A methionine midway along a largely nonpolar helical face marked the center of this site on a MarR family protein. Leucines and isoleucines lay on either side of it, and charged residues lined the edges. The binder was a 65-residue miniprotein with two helices joined by a loop.

Target sequence: MDRLNAIFELRDMLREMERDIGLEDLRPAEKDVFQAAHTLTDEPGQMVQSDQIRRHPLVESLTQATFHRALKSLLELGFLERPDGARAKHYVVRQDLLLDS

Starting binder sequence: ESPLERWNRRLGERLNRTVRAILEDRPGTGLSEAEIRMLIPRLRAALQSVSKLKARRVAAIRAAQ

Backbone model:
């Protein structure tokens, strides 16, 4: 397998995994922000702060404007939620969407 | 081996095979290297996400029994 074919294989694998997670309809920045948030959470219901997400390597190259628009979009689409009792900049990755099928 | 464990193993084997092919071929041009640098971190994140979600799905099924 040469390097070009290996790159196509990596792209195909990524698309397959994103579809399996339920991310196929998200914009690229939204996928990156969601993946950063999800990677930082080990347990269902675990909170993550926006500054933790912002520092993740997947999203550190985004502008602040792009990052915040992606966060807002993920909340509106229901991929992220604000937890009860948390005031600002705390989010929970919504797990029930990804178990539905 | 459960169906989820088999799926994870096959995906890991596919990834390892692909990475090995990249390492065994000649160094790519700047464009090929840029593409690889973009894809690898995203693949790692996606694999971690899939693994977490599948583990949670198994746990939810067991809790409902």
């Amino acid at each position: 397998m040469d390097r070009l074919n290996a790159i196509f294989e990596l792209r195909d694998m990524l698309r397959e995994m994103e579809r399996d997670i339920g991310l196929e309809d998200l914009r690229p920045a939204e996928k990156d922000v969601f993946q950063a948030a999800h990677t930082l959470t080990d347990e269902p219901g675990q909170m993550v702060q926006s500054d933790q997400i912002r520092r993740h390597p997947l999203v550190e190259s985004l502008t602040q404007a792009t990052f915040h628009r992606a966060l807002k979009s993920l909340l509106e689409l229901g991929f992220l939620e604000r937890p009860d009792g948390a005031r600002a900049k705390h989010y929970v990755v919504r797990q029930d969407l990804l178990l539905d099928s | 081996e459960s169906p989820l464990e088999r799926w994870n193993r096959r995906l890991g084997e596919r990834l390892n095979r692909t990475v090995r092919a990249i390492l065994e071929d000649r160094p790519g041009t700047g464009l090929s290297e840029a593409e690889i640098r973009m894809l690898i971190p995203r693949l790692r994140a996606a694999l971690q996400s899939v693994s977490k979600l599948k583990a949670r799905r198994v746990a939810a099924i067991r809790a409902a029994q």

All structures and rankings here came from computed predictions, and no affinity was measured. Each design added substitutions to the best binder so far, called the baseline, and was compared with it.

## Design 1: Ile22Asp/Leu53Phe

Binder Ile22, in the first helix, lay against target Ala6 and Leu10 and made a backbone hydrogen bond to Arg3. Binder Leu53, in the second helix, touched target Ile21, His38 and Leu98. The design ranked far lower and was dropped.

No reliable placement of the binder emerged, so there were no new contacts to interpret. Burying an aspartate against nonpolar side chains was a plausible cause, because a carboxylate is costly to remove from water, but the phenylalanine may also have contributed.

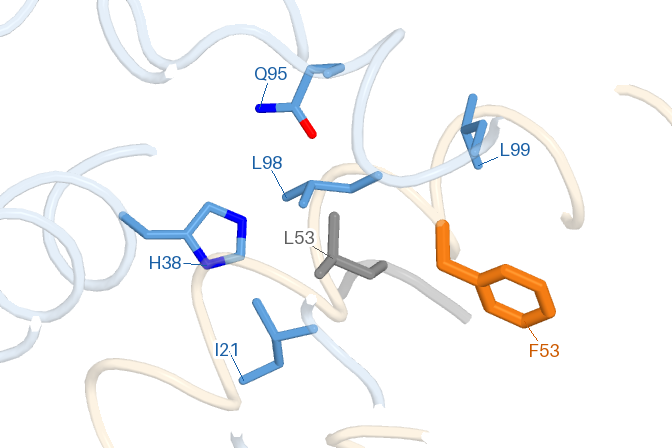
Leu53Phe is laid onto the earlier design's pose near target Ile21, His38 and Leu98, with the old side chain gray, the new one orange and target residues blue. Here and below, any dashes link polar atoms that lie close in one sampled model; only those that persist from model to model count as bonds in the text.

## Design 2: Leu47Phe

Leu47, in the binder's second helix, rested on the central target residue Met17. Phenylalanine gave a better predicted binder, which became the baseline.

The ring kept the same partner, while binder Ala21 lost its contact with target Met1 and binder Asp25 its hydrogen bond to the backbone of target Arg3. Aromatic rings associate well with methionine's polarizable sulfur, which may explain the gain.

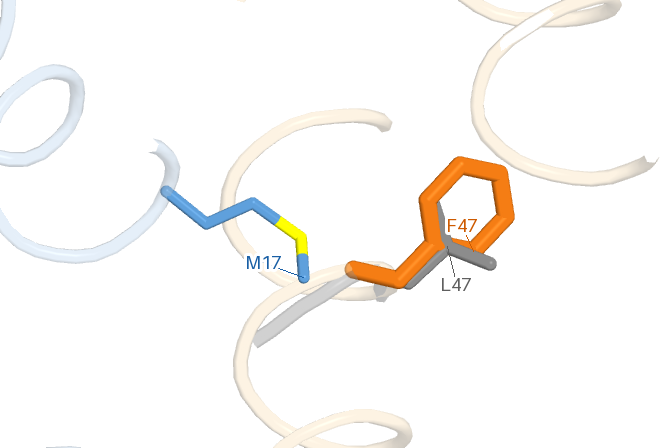
Leu47Phe is shown beside target Met17.

## Design 3: Pro41Leu/Leu43Ala

Both positions lay in the binder's second helix, where Pro41 only grazed target Leu58 and Leu43 contacted target Leu10, Met13, Leu14 and Met17. The pair ranked higher, and both substitutions were carried forward.

Leu41 reached target Pro57 and Leu58, whereas Ala43 retained only target Leu10. Binder Val19, Ile22 and Asp25 gained contacts with target Leu10, Ile7 and Arg3, respectively, and binder Glu35 lost its salt bridge to target Arg11. Replacing proline may have steadied the helix while adding nonpolar contact, and alanine may have let the first helix settle closer. Neither substitution was tested alone.

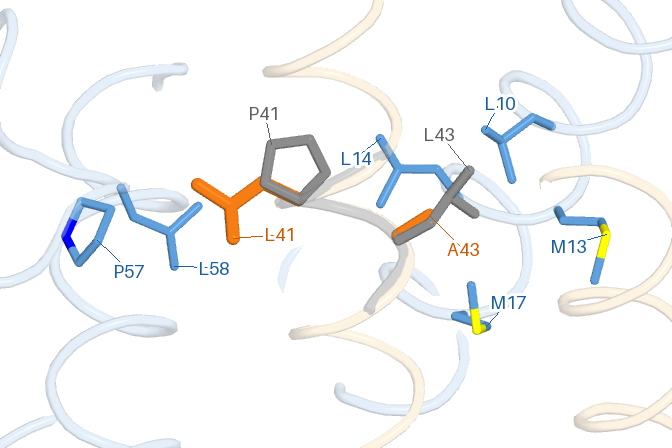
Pro41Leu and Leu43Ala are shown with target Leu10, Met13, Leu14, Met17, Pro57 and Leu58.

## Design 4: Ile40Trp

Binder Ile40, in the second helix, made only marginal contact with target Leu10. Tryptophan was computed to be unfavorable and was not kept.

The indole found no stable partner on the target. Binder Val19 also lost target Leu10, and binder Leu41 lost target Pro57 and Leu58, suggesting that the bulky ring disturbed the fit of its neighbors.

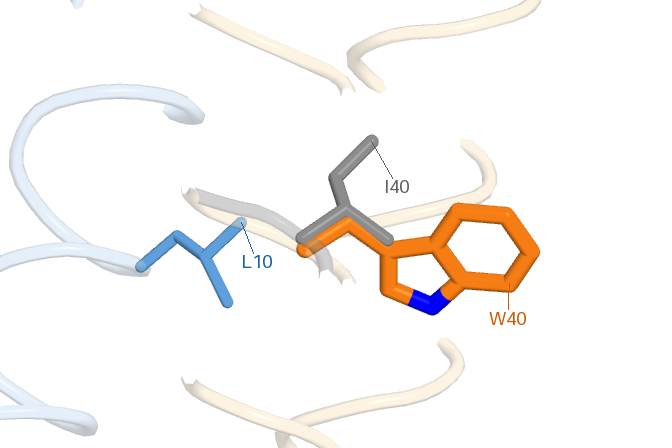
Ile40Trp is shown near target Leu10.

## Design 5: Gln48Glu

Gln48, in the binder's second helix, brushed target Thr39. With glutamate the design ranked about the same, and the baseline stood.

The new carboxylate sat near target Asp42. Like charges repel, but water may have screened this pair enough to make the cost negligible.

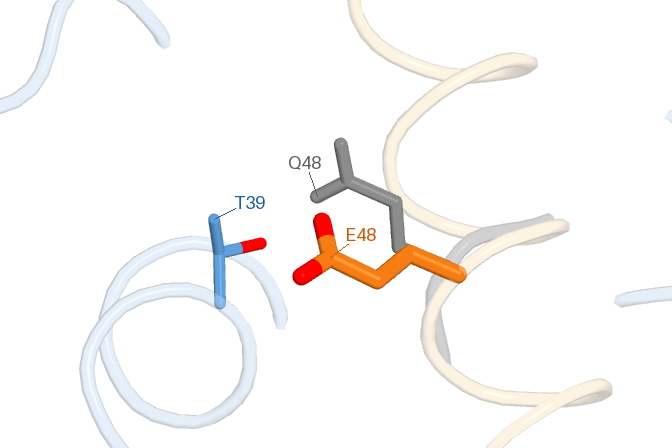
Gln48Glu is shown near target Thr39.

## Design 6: Lys54Val

Binder Lys54, late in the second helix, had no persistent contact with the target. The valine variant was predicted to bind better and became the baseline.

Valine had no persistent contact either, so the contacts did not explain the improvement.

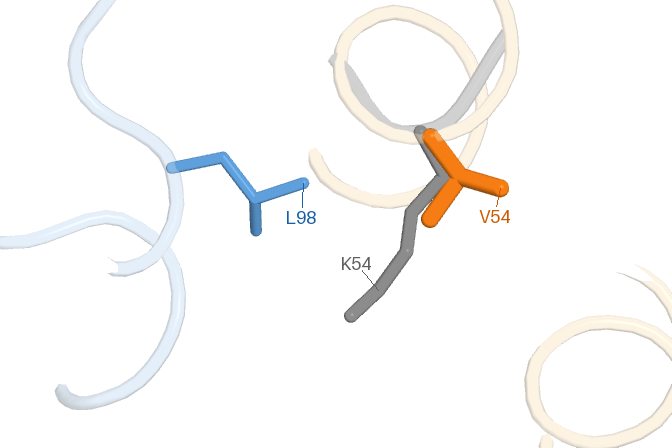
Lys54Val is shown with target Leu98.

## Design 7: Trp7Lys/Ile36Lys

Trp7, in the binder's first helix, lightly touched target Asp20, and Ile36, in its second, lay against target Ile7. The ranking was essentially unchanged, and neither lysine was kept.

Lys7 had no lasting target contact, and Lys36 only skimmed target Ile7. Binder Ile22, Asp25 and Glu33 lost their interactions with target Arg3, while binder Leu31 gained contact with target Ile7 and perhaps offset some of the loss.

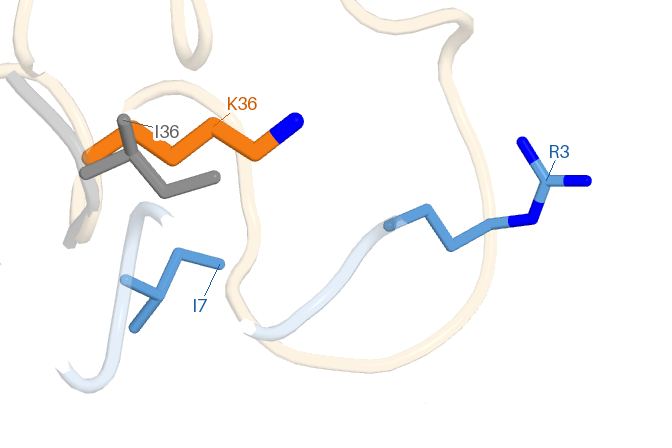
Ile36Lys is shown with target Arg3 and Ile7.

## Design 8: Gly28Phe/Leu39Glu

Gly28, in the binder's loop, scarcely reached target Arg3, while Leu39, in its second helix, contacted target Leu10 and Arg11. The pair was computed to be neutral and was set aside.

Phe28 lay against target Arg3. Glu39 stayed on target Arg11 and formed a salt bridge with it, but binder positions 39 and 19 both lost target Leu10. The new interactions with the arginines may have balanced the lost nonpolar packing.

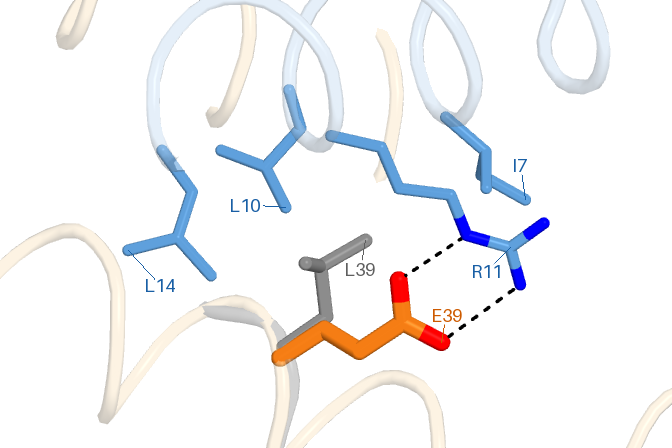
Leu39Glu is shown among target Ile7, Leu10, Arg11 and Leu14.

## Design 9: Arg14Lys/Leu53Met

Binder Arg14, in the first helix, formed salt bridges with target Glu9 and Glu16 and leaned on Met13. Binder Leu53 touched target Ile21 and Leu98. This design ranked level with the baseline and did not replace it.

Lys14 lay along target Glu9 and Met13, bridging only to Glu9, and Met53 met target Ile21, Leu97 and Leu99. Each substitution preserved the side chain's general character, which probably accounted for the tolerance.

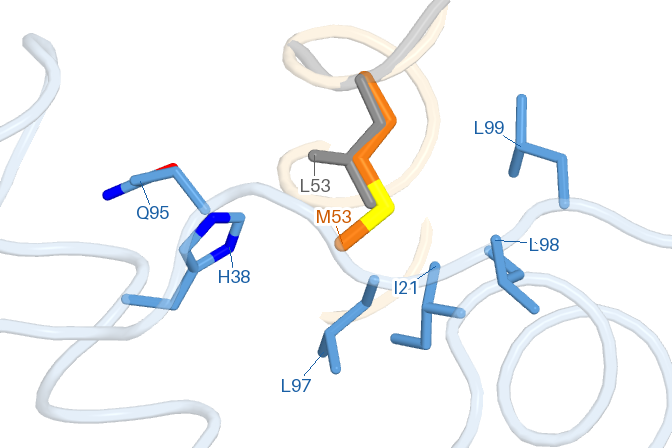
Leu53Met is shown with target Ile21, His38, Leu97, Leu98 and Leu99.

## Design 10: Leu53Ala

This substitution shortened binder Leu53, which lay against target Ile21 and Leu98. The result was neither a better nor a poorer predicted binder, and leucine stayed.

Alanine retained only target Leu98. A large side chain was apparently unnecessary here, a reminder that a visible contact need not contribute much.

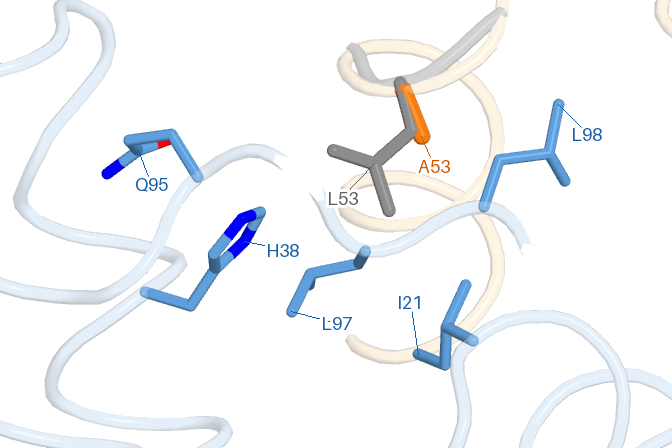
Leu53Ala is shown with target Ile21, His38, Gln95, Leu97 and Leu98.

## Design 11: Ala21Leu

Ala21, in the binder's first helix, sat just within reach of target Met1 and Ala6. Leucine left the ranking about where it was and was not adopted.

The longer side chain touched the same residues just as lightly, so it probably buried little extra surface at this edge of the site.

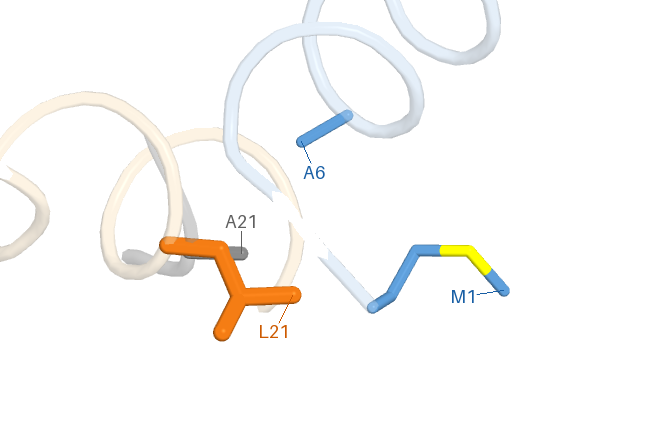
Ala21Leu is shown near target Met1 and Ala6.

## Design 12: Thr18Asn/Ile36Met

Binder Thr18, in the first helix, contacted target Ala6, Glu9 and Leu10, and binder Ile36 contacted target Ile7. The design was predicted to bind about as well as the baseline, which was retained.

Asn18 kept only target Ala6, while Met36 spanned target Arg3 and Ile7. Binder Leu11 took over from Leu15 against target Met13, and binder Leu31 reached target Ile7. Packing seemed to have been redistributed without a net gain.

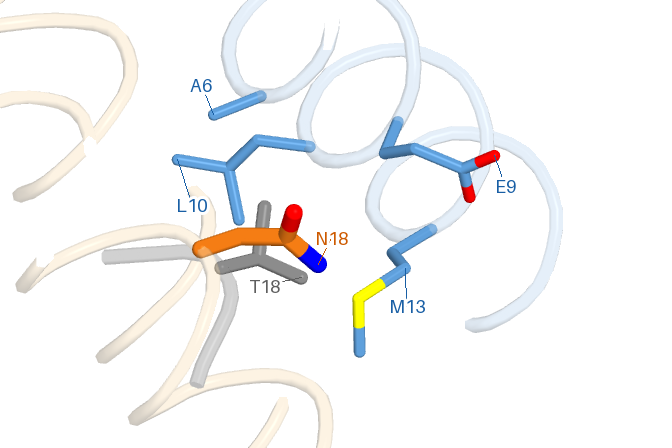
Thr18Asn is shown with target Ala6, Glu9, Leu10 and Met13.

## Design 13: Val19Phe/Ala43Leu

Binder Val19 and Ala43, one on each helix, both touched target Leu10. Enlarging them together gave a poorer predicted binder, which was discarded.

Phe19 stayed on target Leu10, and Leu43 contacted target Leu10, Met13 and Leu14. Although binder Leu31 gained target Ile7, binder Glu33, Ile36 and Leu41 lost target Arg3, Ile7 and Leu58, respectively. Crowding around target Leu10 may have shifted the helices. That reading agreed with Design 3, though neither design isolated position 43.

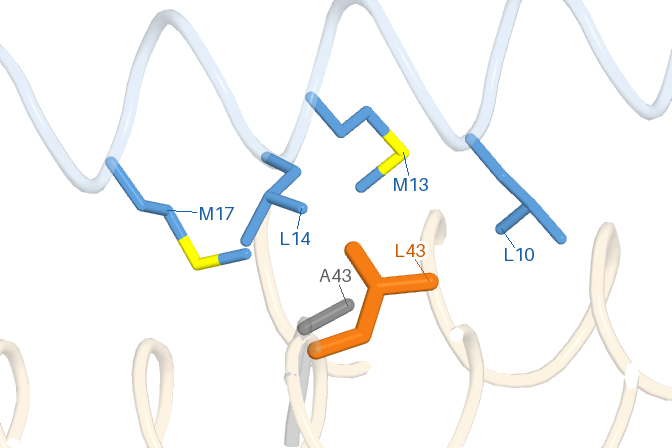
Ala43Leu is shown with target Leu10, Met13, Leu14 and Met17.

## Design 14: Val54Tyr

Binder Val54 had no regular partner on the target. Tyrosine ranked lower, so valine remained.

Tyr54 formed a hydrogen bond to target Asp20, so the contacts alone did not account for the decline. An exposed hydrogen bond competes with water and often adds little. Since valine outranked both lysine and tyrosine, a compact nonpolar residue may have suited this position.

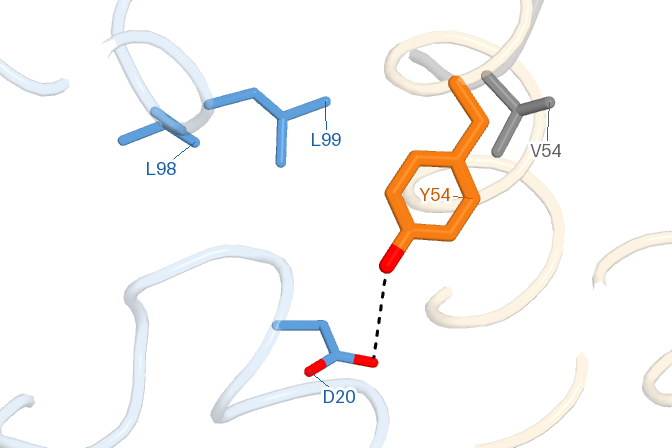
Val54Tyr is shown with target Asp20, Leu98 and Leu99.

## Design 15: Leu15Phe

Leu15, in the binder's first helix, rested against target Met13. Phenylalanine was computed to make little difference and was not carried forward.

The ring contacted target Leu10 instead, apparently trading one nonpolar contact for another of similar value.

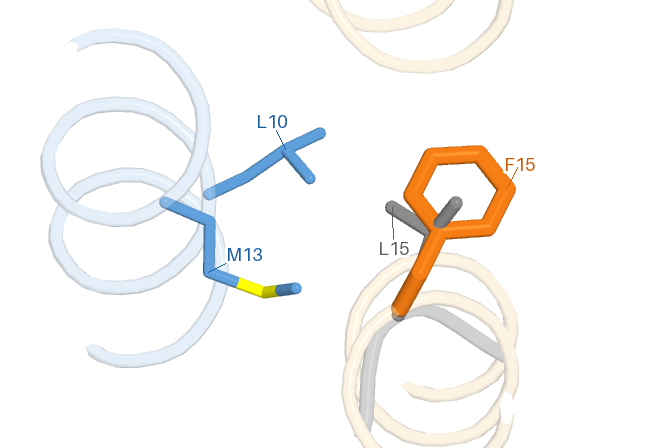
Leu15Phe is shown with target Leu10 and Met13.

## Design 16: Ala46Ser/Arg56His

In the binder's second helix, Ala46 touched target Met17, and Arg56 made hydrogen bonds to target Gln95 and the backbone of Asp42. The design ranked alongside the baseline, which stayed in place.

Ser46 kept target Met17 and added a hydrogen bond to target Gln35, while the backbone of binder Ala45 lost its bond to that glutamine. His56 lay against target Pro44 without the arginine's hydrogen bonds, and binder Leu53 gained target Gln95. These exchanges may have roughly canceled.

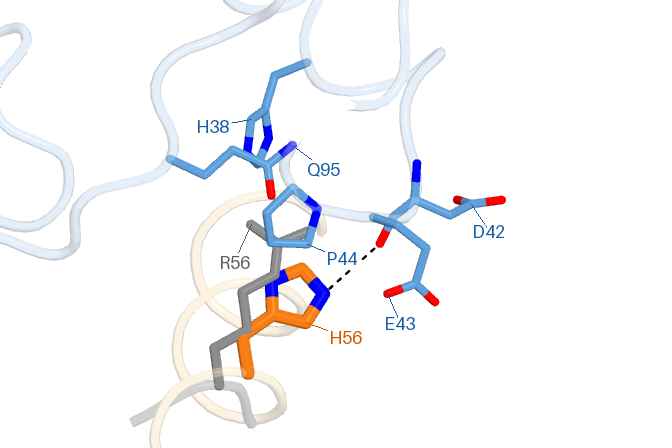
Arg56His is shown with target His38, Asp42, Glu43, Pro44 and Gln95.

## Design 17: Arg42Lys

Binder Arg42, in the second helix, lay across target Leu14 and Leu58 and formed a salt bridge with Asp32. Lysine gave a comparable predicted binder, and arginine was retained.

Lys42 reproduced all these interactions, suggesting that either residue could supply a nonpolar stem ending in a positive charge.

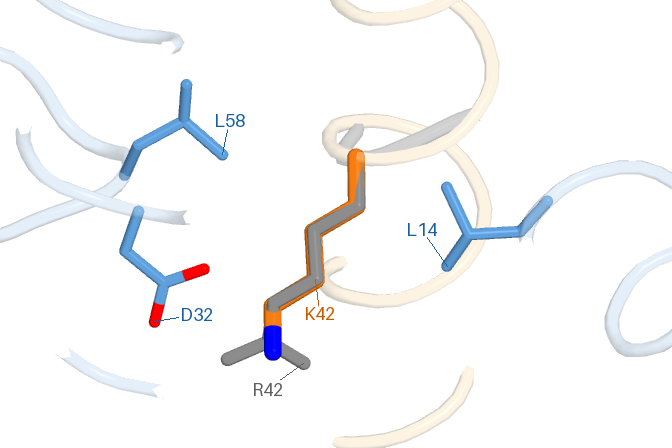
Arg42Lys is shown with target Leu14, Asp32 and Leu58.

## The final design and the target's preferences

The best binder overall was Design 6, which carried Pro41Leu/Leu43Ala/Leu47Phe/Lys54Val. It ranked far higher than the start, and its interface was predicted with confidence.

Final binder sequence: ESPLERWNRRLGERLNRTVRAILEDRPGTGLSEAEIRMLILRARAAFQSVSKLVARRVAAIRAAQ

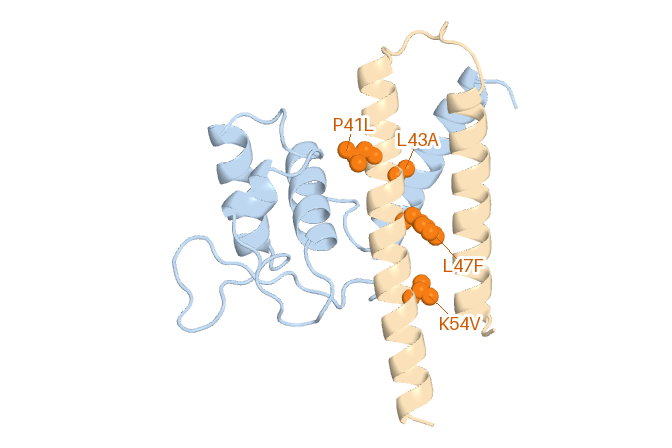
The whole final complex is shown with the target pale blue, the binder pale orange and the side chains that differ from the start as orange spheres.

The predictions favored a closely fitted nonpolar surface along target Ile7, Leu10, Met13, Met17 and Ile21. Target Met17 was covered by binder Leu11, Ala46, Phe47 and Val50, with an aromatic ring preferred to leucine at 47. Around target Leu10, the favored combination was modest in size and included binder Val19, Ile22 and Ala43. Binder Leu41, introduced together with Ala43, extended the interface to target Pro57 and Leu58. Valine was preferred at binder position 54 despite having no lasting contact.

Polar interactions bordered this core. Arginine or lysine at binder positions 14 and 42 paired with target Glu9 and Asp32, respectively. Binder Ser49 and Lys52 made hydrogen bonds around target His38, though neither was varied. Several other positions tolerated change without benefit, including binder 21, 48 and, for alanine or methionine, 53.

The predictions disfavored tryptophan at binder position 40, tyrosine at 54, added bulk at 19 and 43 together, and especially aspartate at 22 combined with phenylalanine at 53. Overall, they favored side chains sized to the available space over simply larger ones.